The target is an RCK C-terminal domain-containing protein from Bacillus thuringiensis.

Target sequence: MSIFLGLVEPKALETIEMVFKGITIECFKVKNKALAAEKTIGQLEIRKIYNVTVIAIIRENMKKLFNPGPELVIEEGDMLVVPVERNEVKKLINELLSNRGD

Starting nanobody, numbered sequentially along the chain: QVQLQESGGGLVQAGGSLRLSCAKSGRTSSIRAMGWFRQAPGKEREFVAAIVWSIGRTNYADSVKGRFTILRDKGMNTAYLQMNSLEPEDTAVYYCAAGTLPSFRPSNFDFWGQGTQVTVSS

Folding the sequences together gives this model.
């Protein structure tokens, strides 16, 4: 029985968080009824408003969309891959990705 | 249904200052951005400034950057445009606008006020 099979998950190796002077790469799910759902990256102005860049999107079917352009439509259940500095992503999560219980 | 009421327009000398106010009322909980646009006679309406309501992030047209400041008071449901160092070229009808997306894009502003005149004399 190989100890390597028990110690390191293949997903963990592919998603090892890079820490570079307070910068991390994190994934966040677009939850049910989130504001971002059915909007394009360009419509939401994520970089301008939240000071973050979406570097990849992972669809629920696990398709990976690297370097998505402004015309890409964000879907419910998408995983947004973002480099973050400190707590900037909290603003994005609260406004765009969370279920709004109005 | 959201209603926007502008106030604070008027006549001011070049180099002077003026503060516009825009109170929102009605179903305001859905409003996620407010902004100001202006239209001079014979010209197209242009973006001036906007603020994302929840986080206070702002954006300005290049022509007003450094002179104008957009502010919000969440308790009063009011956005303000502080206009300093006014120039005759700032003369226009100023419109308050609001949208349901946290966005600075003009096409995402769905609610509009009636406008208030600002006139800057030489």
């Amino acid at each position: 029985m190989s100890i390597f099979l028990g110690l390191v998950e293949p997903k963990a190796l592919e998603t090892i968080e890079m820490v570079f002077k307070g910068i991390t790469i994190e994934c966040f799910k677009v939850k049910n009824k989130a504001l971002a759902a059915e909007k394009t990256i360009g419509q939401l102005e994520i970089r301008k408003i939240y000071n973050v860049t979406v570097i990849a999107i992972i669809r629920e079917n696990m398709k990976k969309l690297f370097n998505p352009g402004p015309e890409l439509v964000i879907e419910e259940g998408d995983m947004l891959v973002v480099p973050v500095e400190r707590n900037e992503v909290k603003k994005l999560i609260n406004e765009l990705l969370s279920n709004r219980g109005d | 249904q959201v209603q926007l009421q502008e106030s604070g327009g008027g006549l001011v000398q070049a180099g002077g200052s003026l503060r516009l106010s825009c109170a929102k009322s009605g179903r305001t909980s859905s409003i996620r951005a407010m902004g100001w646009f202006r239209q001079a006679p014979g010209k197209e309406r242009e973006f001036v400034a906007a603020i994302v309501w929840s986080i206070g992030r702002t954006n300005y047209a290049d022509s007003v950057k450094g002179r104008f400041t957009i502010l919000r008071d969440k308790g009063m449901n009011t956005a303000y445009l502080q206009m300093n160092s006014l120039e005759p070229e700032d003369t226009a009808v100023y419109y308050c606008a609001a949208g349901t997306l946290p966005s600075f894009r003009p096409s995402n502003f769905d609610f509009w006020g009636q406008g208030t005149q600002v006139t800057v004399s030489s």

All structures and outcomes here are computed predictions, not experimental measurements.

## Trial 1: position 100

Problem: The binder's Thr100, in CDR3, has no steady contact with the target. What does Thr100 to Arg do?

Solution: The mutation is predicted to be advantageous and joins the parent, the best design so far. Arg100 lies against target Gly101 and hydrogen-bonds to its backbone, while its own backbone bonds to target Asn99. A few contacts elsewhere are lost, but the longer reach probably helps secure the target's tail.

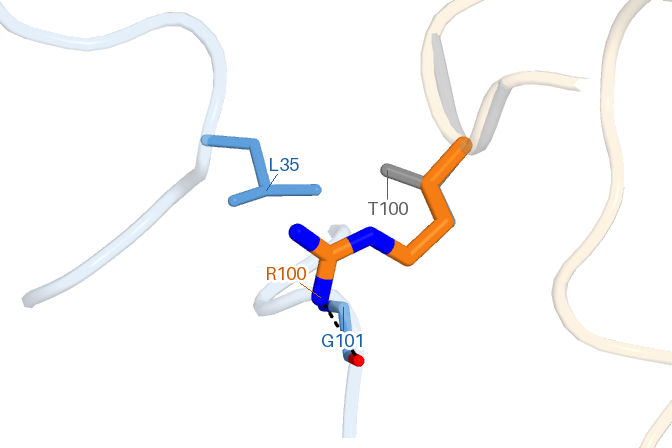
Thr100 to Arg near target Leu35 and Gly101, with the old binder overlaid on the new pose (old side chain gray, new orange, target blue). Here and below, any dashes link polar atoms that lie close in one sampled model; a bond that most other predictions lack is treated as absent in the text.

## Trial 2: positions 100 and 102

Problem: Binder Arg100 holds target Asn99 and Gly101, and binder Pro102 rests on target Leu96. How do Arg100 to Glu and Pro102 to Tyr fare?

Solution: The pair is computed to be highly unfavorable, with no reliable placement of the binder. A negative charge near the target's acidic end may be responsible, but the two effects cannot be separated.

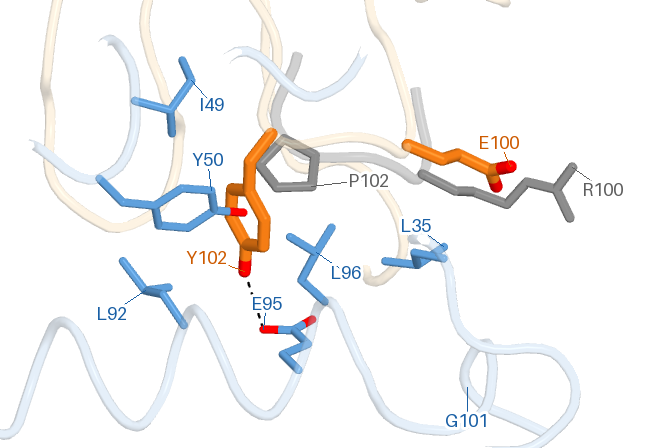
Arg100 to Glu and Pro102 to Tyr, with target Leu35, Leu96 and Gly101.

## Trial 3: positions 55, 57 and 104

Problem: Binder Ile55 touches target Ile49 and Leu92, and binder Arg57 bonds to target Lys48, Ile49 and Asn51. Binder Phe104 covers target Lys48 and Ile49. What follows from Ile55 to Val, Arg57 to Tyr and Phe104 to Leu?

Solution: Together they are predicted to be severely damaging, leaving the pose uncertain. All three border target Ile49, so that patch may lose too much support at once.

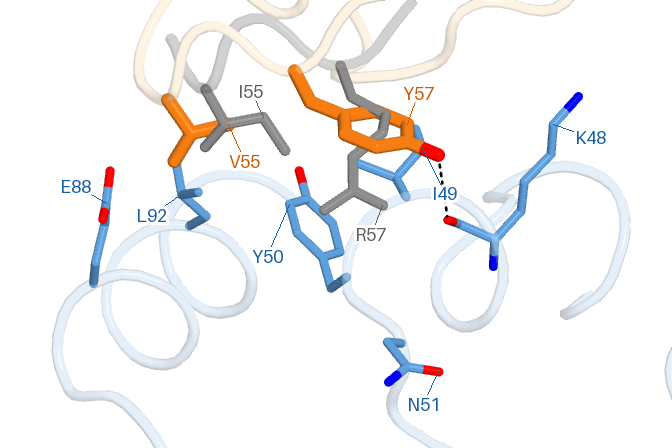
Ile55 to Val and Arg57 to Tyr, with target Lys48, Ile49, Asn51 and Leu92.

## Trial 4: position 105

Problem: Binder Arg105, in CDR3, lies against target Gln43 and Glu45. What is the effect of Arg105 to Leu?

Solution: It is computed to be favorable and is kept. Leu105 touches both residues and bonds to target Glu45 through its backbone. Despite the nearby acid, fit appears to matter more here than positive charge.

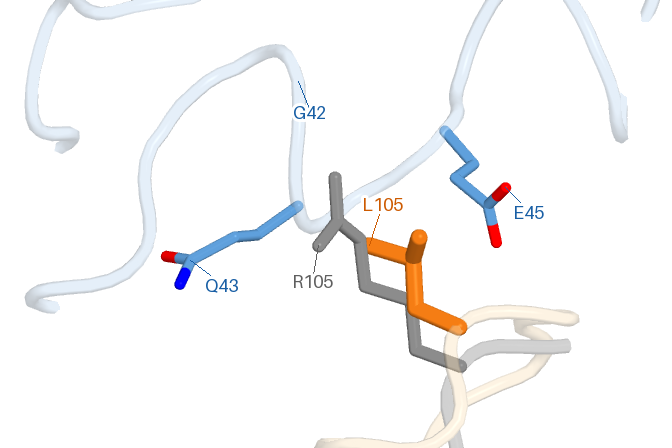
Arg105 to Leu beside target Gly42, Gln43 and Glu45.

## Trial 5: positions 59, 101 and 104

Problem: Binder Asn59 touches target Lys48, binder Leu101 meets target Leu35 and Lys39, and binder Phe104 covers target Lys48 and Ile49. How do Asn59 to His, Leu101 to Asn and Phe104 to Leu fare?

Solution: The set is predicted to be very damaging, and no dependable pose emerges. Reduced nonpolar contact in CDR3 is a plausible cause, though no mutation is isolated.

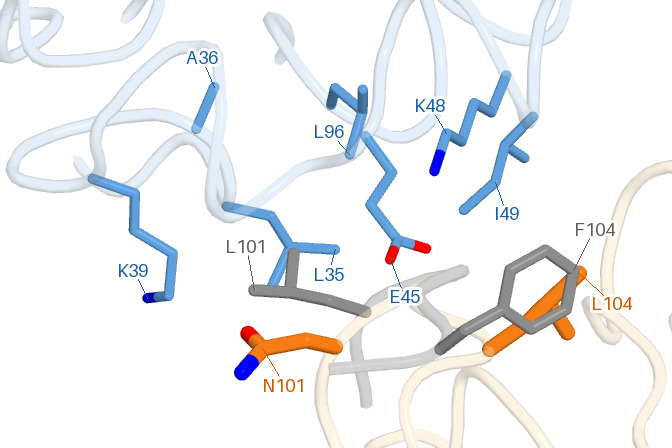
Leu101 to Asn and Phe104 to Leu, with target Leu35, Lys39, Lys48 and Ile49.

## Trial 6: positions 54 and 104

Problem: Binder Ser54 grazes target Leu92. Binder Phe104 covers target Lys48 and Ile49, and its backbone bonds to target Glu45. What do Ser54 to Glu and Phe104 to Gln do?

Solution: They are computed to be unfavorable. Glu54 reaches target Leu92, while Gln104 keeps the backbone bond and adds one to target Lys48. That exposed bond may not repay the loss of the ring's nonpolar contact, although Glu54 could also contribute.

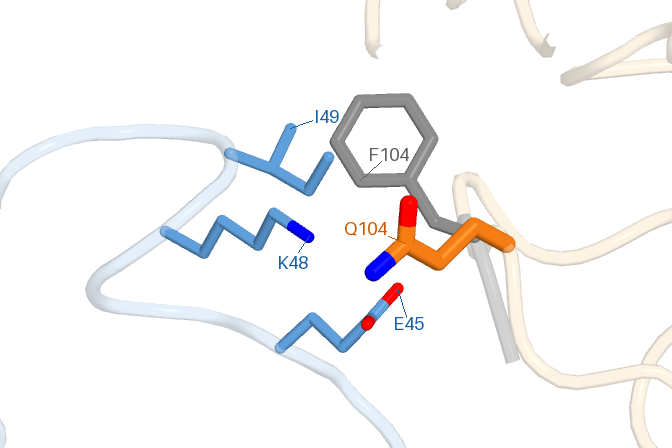
Phe104 to Gln beside target Glu45, Lys48 and Ile49.

## Trial 7: position 107

Problem: Binder Ser107, in CDR3, has no lasting target contact. Does Ser107 to Lys matter?

Solution: It is predicted to be damaging. Lys107 makes no lasting contact either, so the contacts do not explain the result.

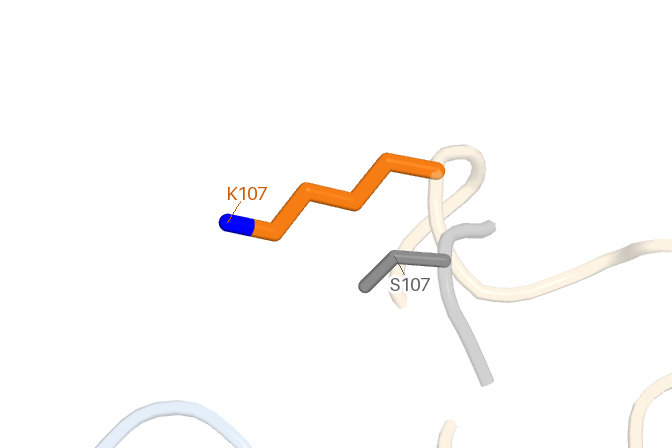
Ser107 to Lys, with no target residue close enough to draw.

## Trial 8: position 57

Problem: Binder Arg57, in CDR2, bonds to the backbone of target Lys48 and Ile49. How does Arg57 to Lys compare?

Solution: Predicted to be advantageous, it enters the parent. Lys57 keeps the bond to target Lys48 and lies along Ile49. The slimmer side chain may fit this helix better while still donating a hydrogen bond.

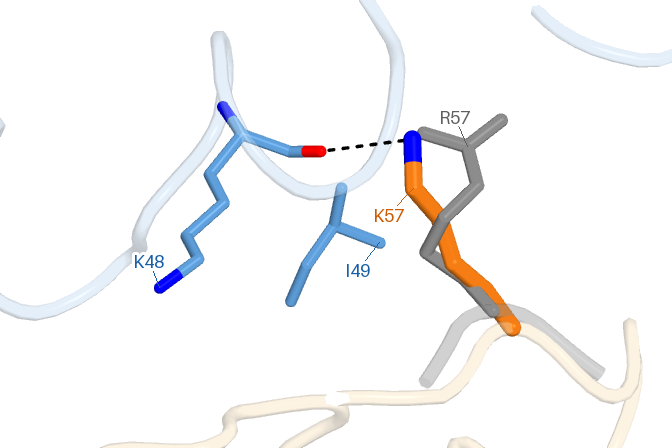
Arg57 to Lys beside target Lys48 and Ile49.

## Trial 9: position 108

Problem: Binder Asn108, in CDR3, hydrogen-bonds to target Lys39 and the backbone of target Gln43. What does Asn108 to His do?

Solution: The swap is computed to be unfavorable. His108 touches both residues but bonds to neither, suggesting that the small amide has the better geometry.

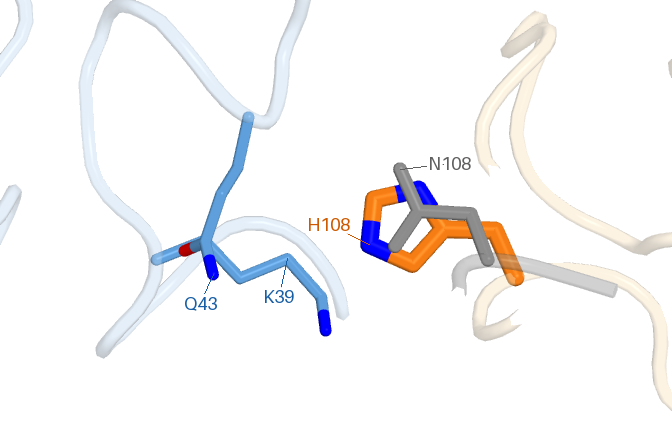
Asn108 to His beside target Lys39 and Gln43.

## Trial 10: position 30

Problem: Binder Ser30, in CDR1, only brushes target Gly101. What follows from Ser30 to Asp?

Solution: It is predicted to be strongly damaging. Asp30 sits near target Asp102, and the like charges probably repel. Binder Lys57 and Asn108 also each lose a hydrogen bond.

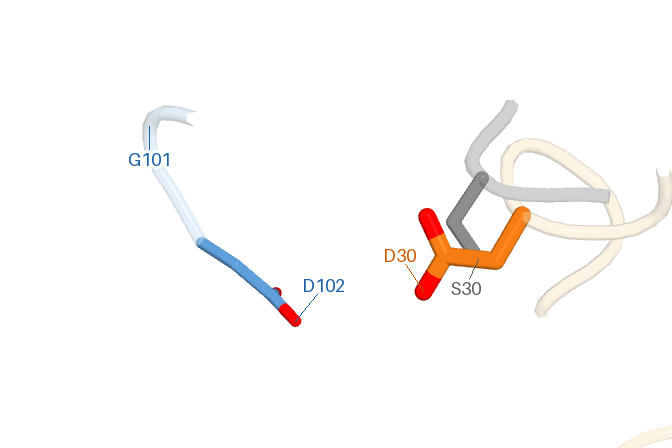
Ser30 to Asp beside target Gly101 and Asp102.

## Trial 11: positions 30 and 55

Problem: Binder Ser30 brushes target Gly101, and binder Ile55 rests on target Leu92. How do Ser30 to Tyr and Ile55 to Leu fare?

Solution: The pair is computed to be favorable, and both carry forward. Tyr30 lies across target Gly101 and Asp102, while Leu55 retains the Leu92 contact. A broad, uncharged ring plausibly suits the tail, but either mutation could supply the gain.

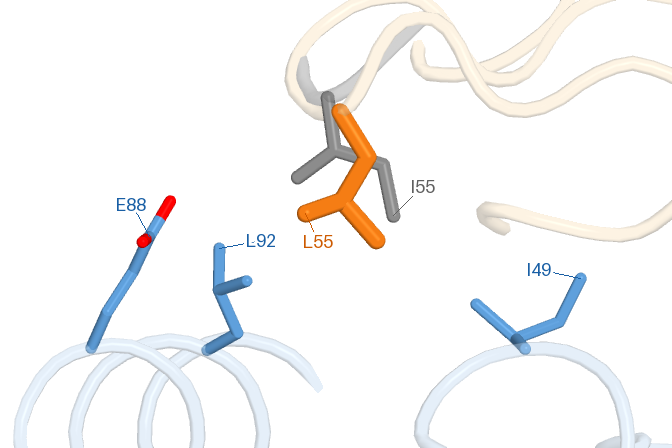
Ile55 to Leu near target Ile49, Glu88 and Leu92.

## Trial 12: positions 29, 53 and 102

Problem: Binder Ser29 and Trp53 have no steady target contact, and binder Pro102 touches target Leu96. What do Ser29 to Asp, Trp53 to Leu and Pro102 to Trp do?

Solution: They are predicted to be advantageous, and all three join the parent. Trp102 spreads over target Glu95, Leu96 and Asn99, while Asp29 and Leu53 stay clear. Binder Arg27 gains a bond to the backbone of target Asp102, though binder Arg32 loses its salt bridge to target Glu95. The larger ring is a likely but unproven source of the gain.

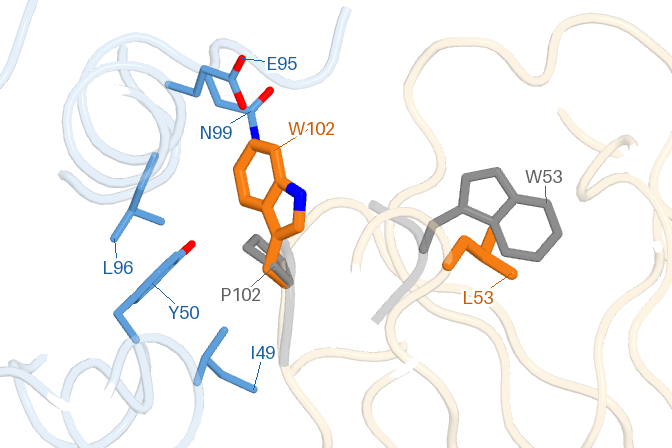
Pro102 to Trp and Trp53 to Leu, with target Ile49, Glu95, Leu96 and Asn99.

## Trial 13: position 55

Problem: Binder Leu55, in CDR2, rests on target Leu92. What is the effect of Leu55 to Tyr?

Solution: It is computed to be unfavorable, even though Tyr55 touches target Ile49 and Tyr50 as well as Leu92. The ring may be too bulky or polar for this spot, and more contact need not mean a better fit.

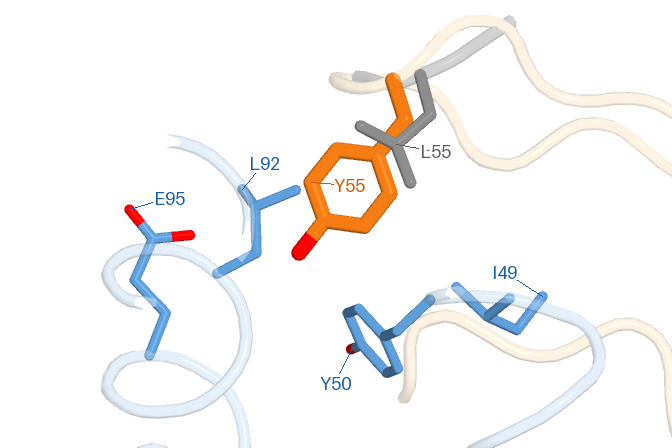
Leu55 to Tyr among target Ile49, Tyr50, Leu92 and Glu95.

## Trial 14: position 32

Problem: Binder Arg32, in CDR1, only skims target Asn99. How does Arg32 to Tyr fare?

Solution: This mutation is predicted to be damaging. Tyr32 skims the same residue, so direct contacts offer no explanation. Losing positive charge near the target's acidic end is one possibility.

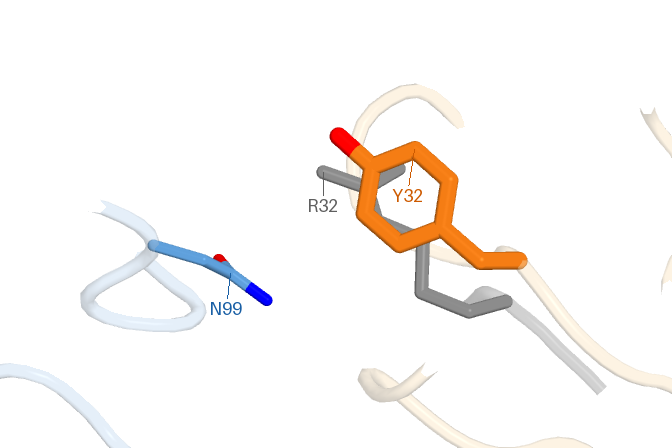
Arg32 to Tyr near target Asn99.

## Trial 15: position 105

Problem: Binder Leu105 touches target Gln43 and Glu45, with a backbone bond to the latter. What does Leu105 to Ile do?

Solution: The change is computed to be unfavorable, although Ile105 keeps these contacts. Branching closer to the backbone may suit the loop less well, but the contacts themselves give no reason.

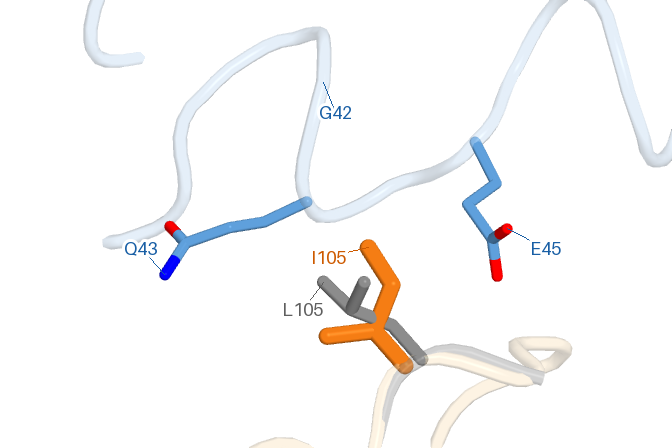
Leu105 to Ile beside target Gly42, Gln43 and Glu45.

## Trial 16: positions 57, 59 and 101

Problem: Binder Lys57 now bonds to the backbone of target Ile49, and binder Asn59 grazes target Lys48. Binder Leu101 nestles among target Leu35, Lys39 and Leu44. What follows from Lys57 to Arg, Asn59 to Trp and Leu101 to Glu?

Solution: The combination is predicted to be severely damaging, with no trustworthy pose. Earlier parents docked with Arg57, so the likelier causes are the bulk of Trp59 or the charge of Glu101 between target leucines.

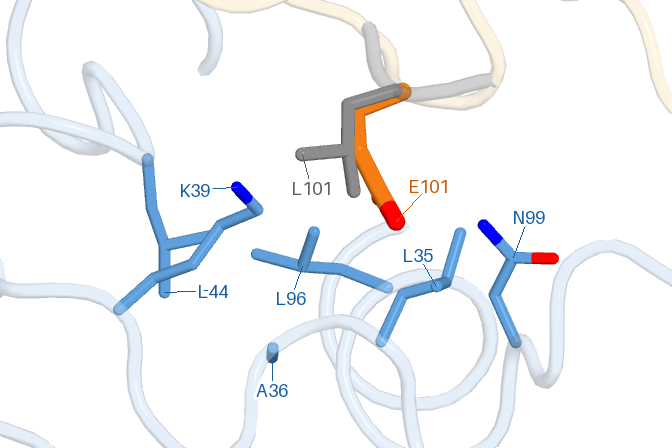
Leu101 to Glu, overlaid on the parent's pose, with target Leu35, Lys39 and Leu44.

## Trial 17: positions 30, 100 and 102

Problem: Binder Tyr30 covers target Gly101 and Asp102, and binder Arg100 meets target Leu35, Asn99 and Gly101. Binder Trp102 spans target Glu95, Leu96 and Asn99. How do Tyr30 to Ser, Arg100 to Thr and Trp102 to Pro fare?

Solution: Restoring these starting residues is computed to be highly unfavorable. Ser30 loses contact, Thr100 just brushes target Leu35, and Pro102 keeps only target Leu96. The three larger side chains seem to hold the target's last helix and tail together.

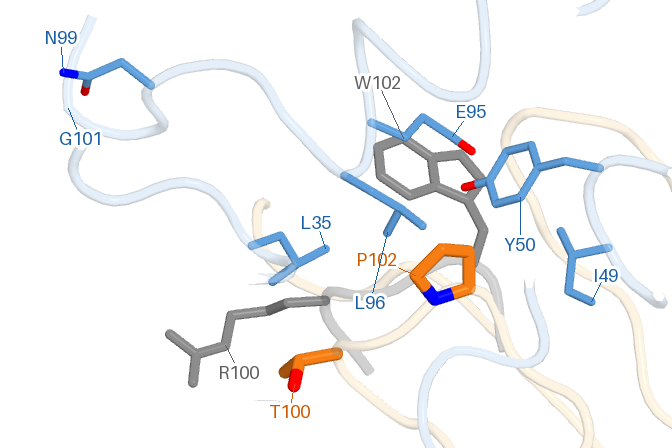
Arg100 to Thr and Trp102 to Pro, with target Leu35, Glu95, Leu96, Asn99 and Gly101.

## Trial 18: positions 55, 101 and 105

Problem: Binder Leu55 touches target Leu92, binder Leu101 meets target Leu35, Lys39 and Leu44, and binder Leu105 adjoins target Gln43 and Glu45. What do Leu55 to Phe, Leu101 to His and Leu105 to Pro do?

Solution: They are predicted to be very damaging, and the binder cannot be placed reliably. Proline lacks a backbone NH, which could break the bond to target Glu45, and the two new rings may also fit poorly.

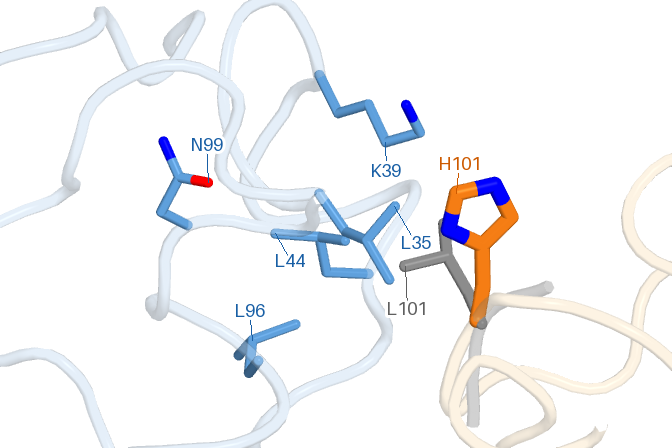
Leu101 to His near target Leu35, Lys39 and Leu44.

## Trial 19: positions 29, 102 and 103

Problem: Binder Asp29 has no steady contact, binder Trp102 spans target Glu95, Leu96 and Asn99, and binder Ser103 bonds to target Glu45. How do Asp29 to Gly, Trp102 to Ile and Ser103 to Gly fare?

Solution: The trio is computed to be strongly unfavorable. Gly29 stays clear, Ile102 touches target Ile49 instead, and Gly103 loses the Glu45 bond. The two CDR3 losses probably share the cost.

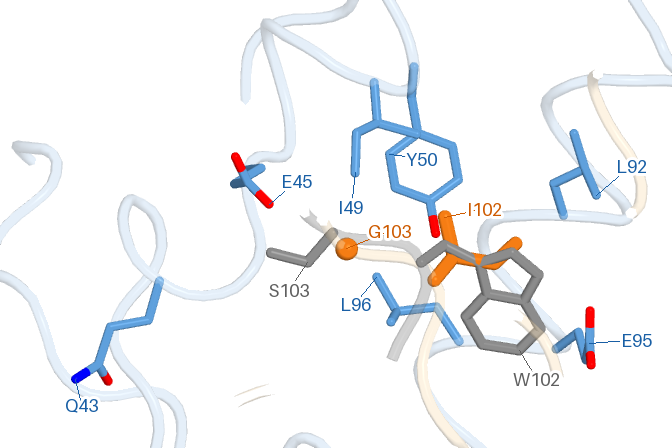
Trp102 to Ile and Ser103 to Gly, with target Glu45, Ile49, Glu95 and Leu96.

## What the predictions favor

The best design comes from trial 12 and is predicted to be far better than the start, with a confidently modelled interface.

Final sequence: QVQLQESGGGLVQAGGSLRLSCAKSGRTDYIRAMGWFRQAPGKEREFVAAIVLSLGKTNYADSVKGRFTILRDKGMNTAYLQMNSLEPEDTAVYYCAAGRLWSFLPSNFDFWGQGTQVTVSS

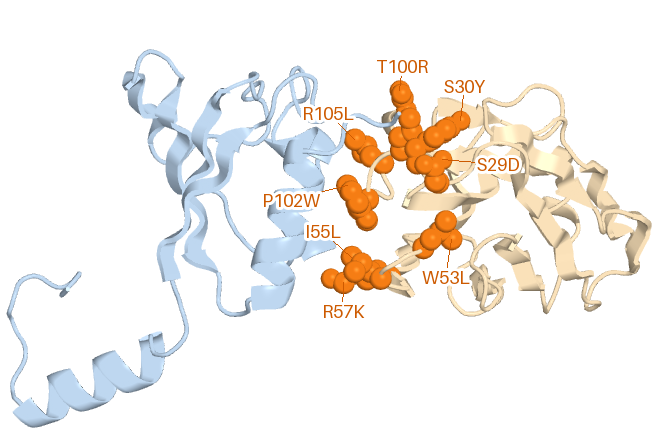
The final complex, with the target pale blue, the binder pale orange and side chains that differ from the start as orange spheres.

CDR3 carries most of the interface. The predictions favor a long Arg100 reaching the target's tail, nonpolar Leu101 against target Leu35 and Leu44, and broad Trp102 over target Glu95 and Leu96. Binder Ser103, Phe104 and Leu105 all hydrogen-bond to target Glu45, the last two through their backbones, while Phe104 covers target Ile49. Binder Asn108 adds a bond to target Gln43. Outside CDR3, they favor Tyr30 on the tail, Leu55 on target Leu92 and Lys57 donating a bond to the target's backbone. Support for several of these comes only from combined mutations.

The predictions argue against an acid at binder position 30, and against the single mutations to Tyr32, Tyr55, Ile105, Lys107 and His108. Every combination that replaces binder Leu101 or Phe104 also fares worse, so both are best retained.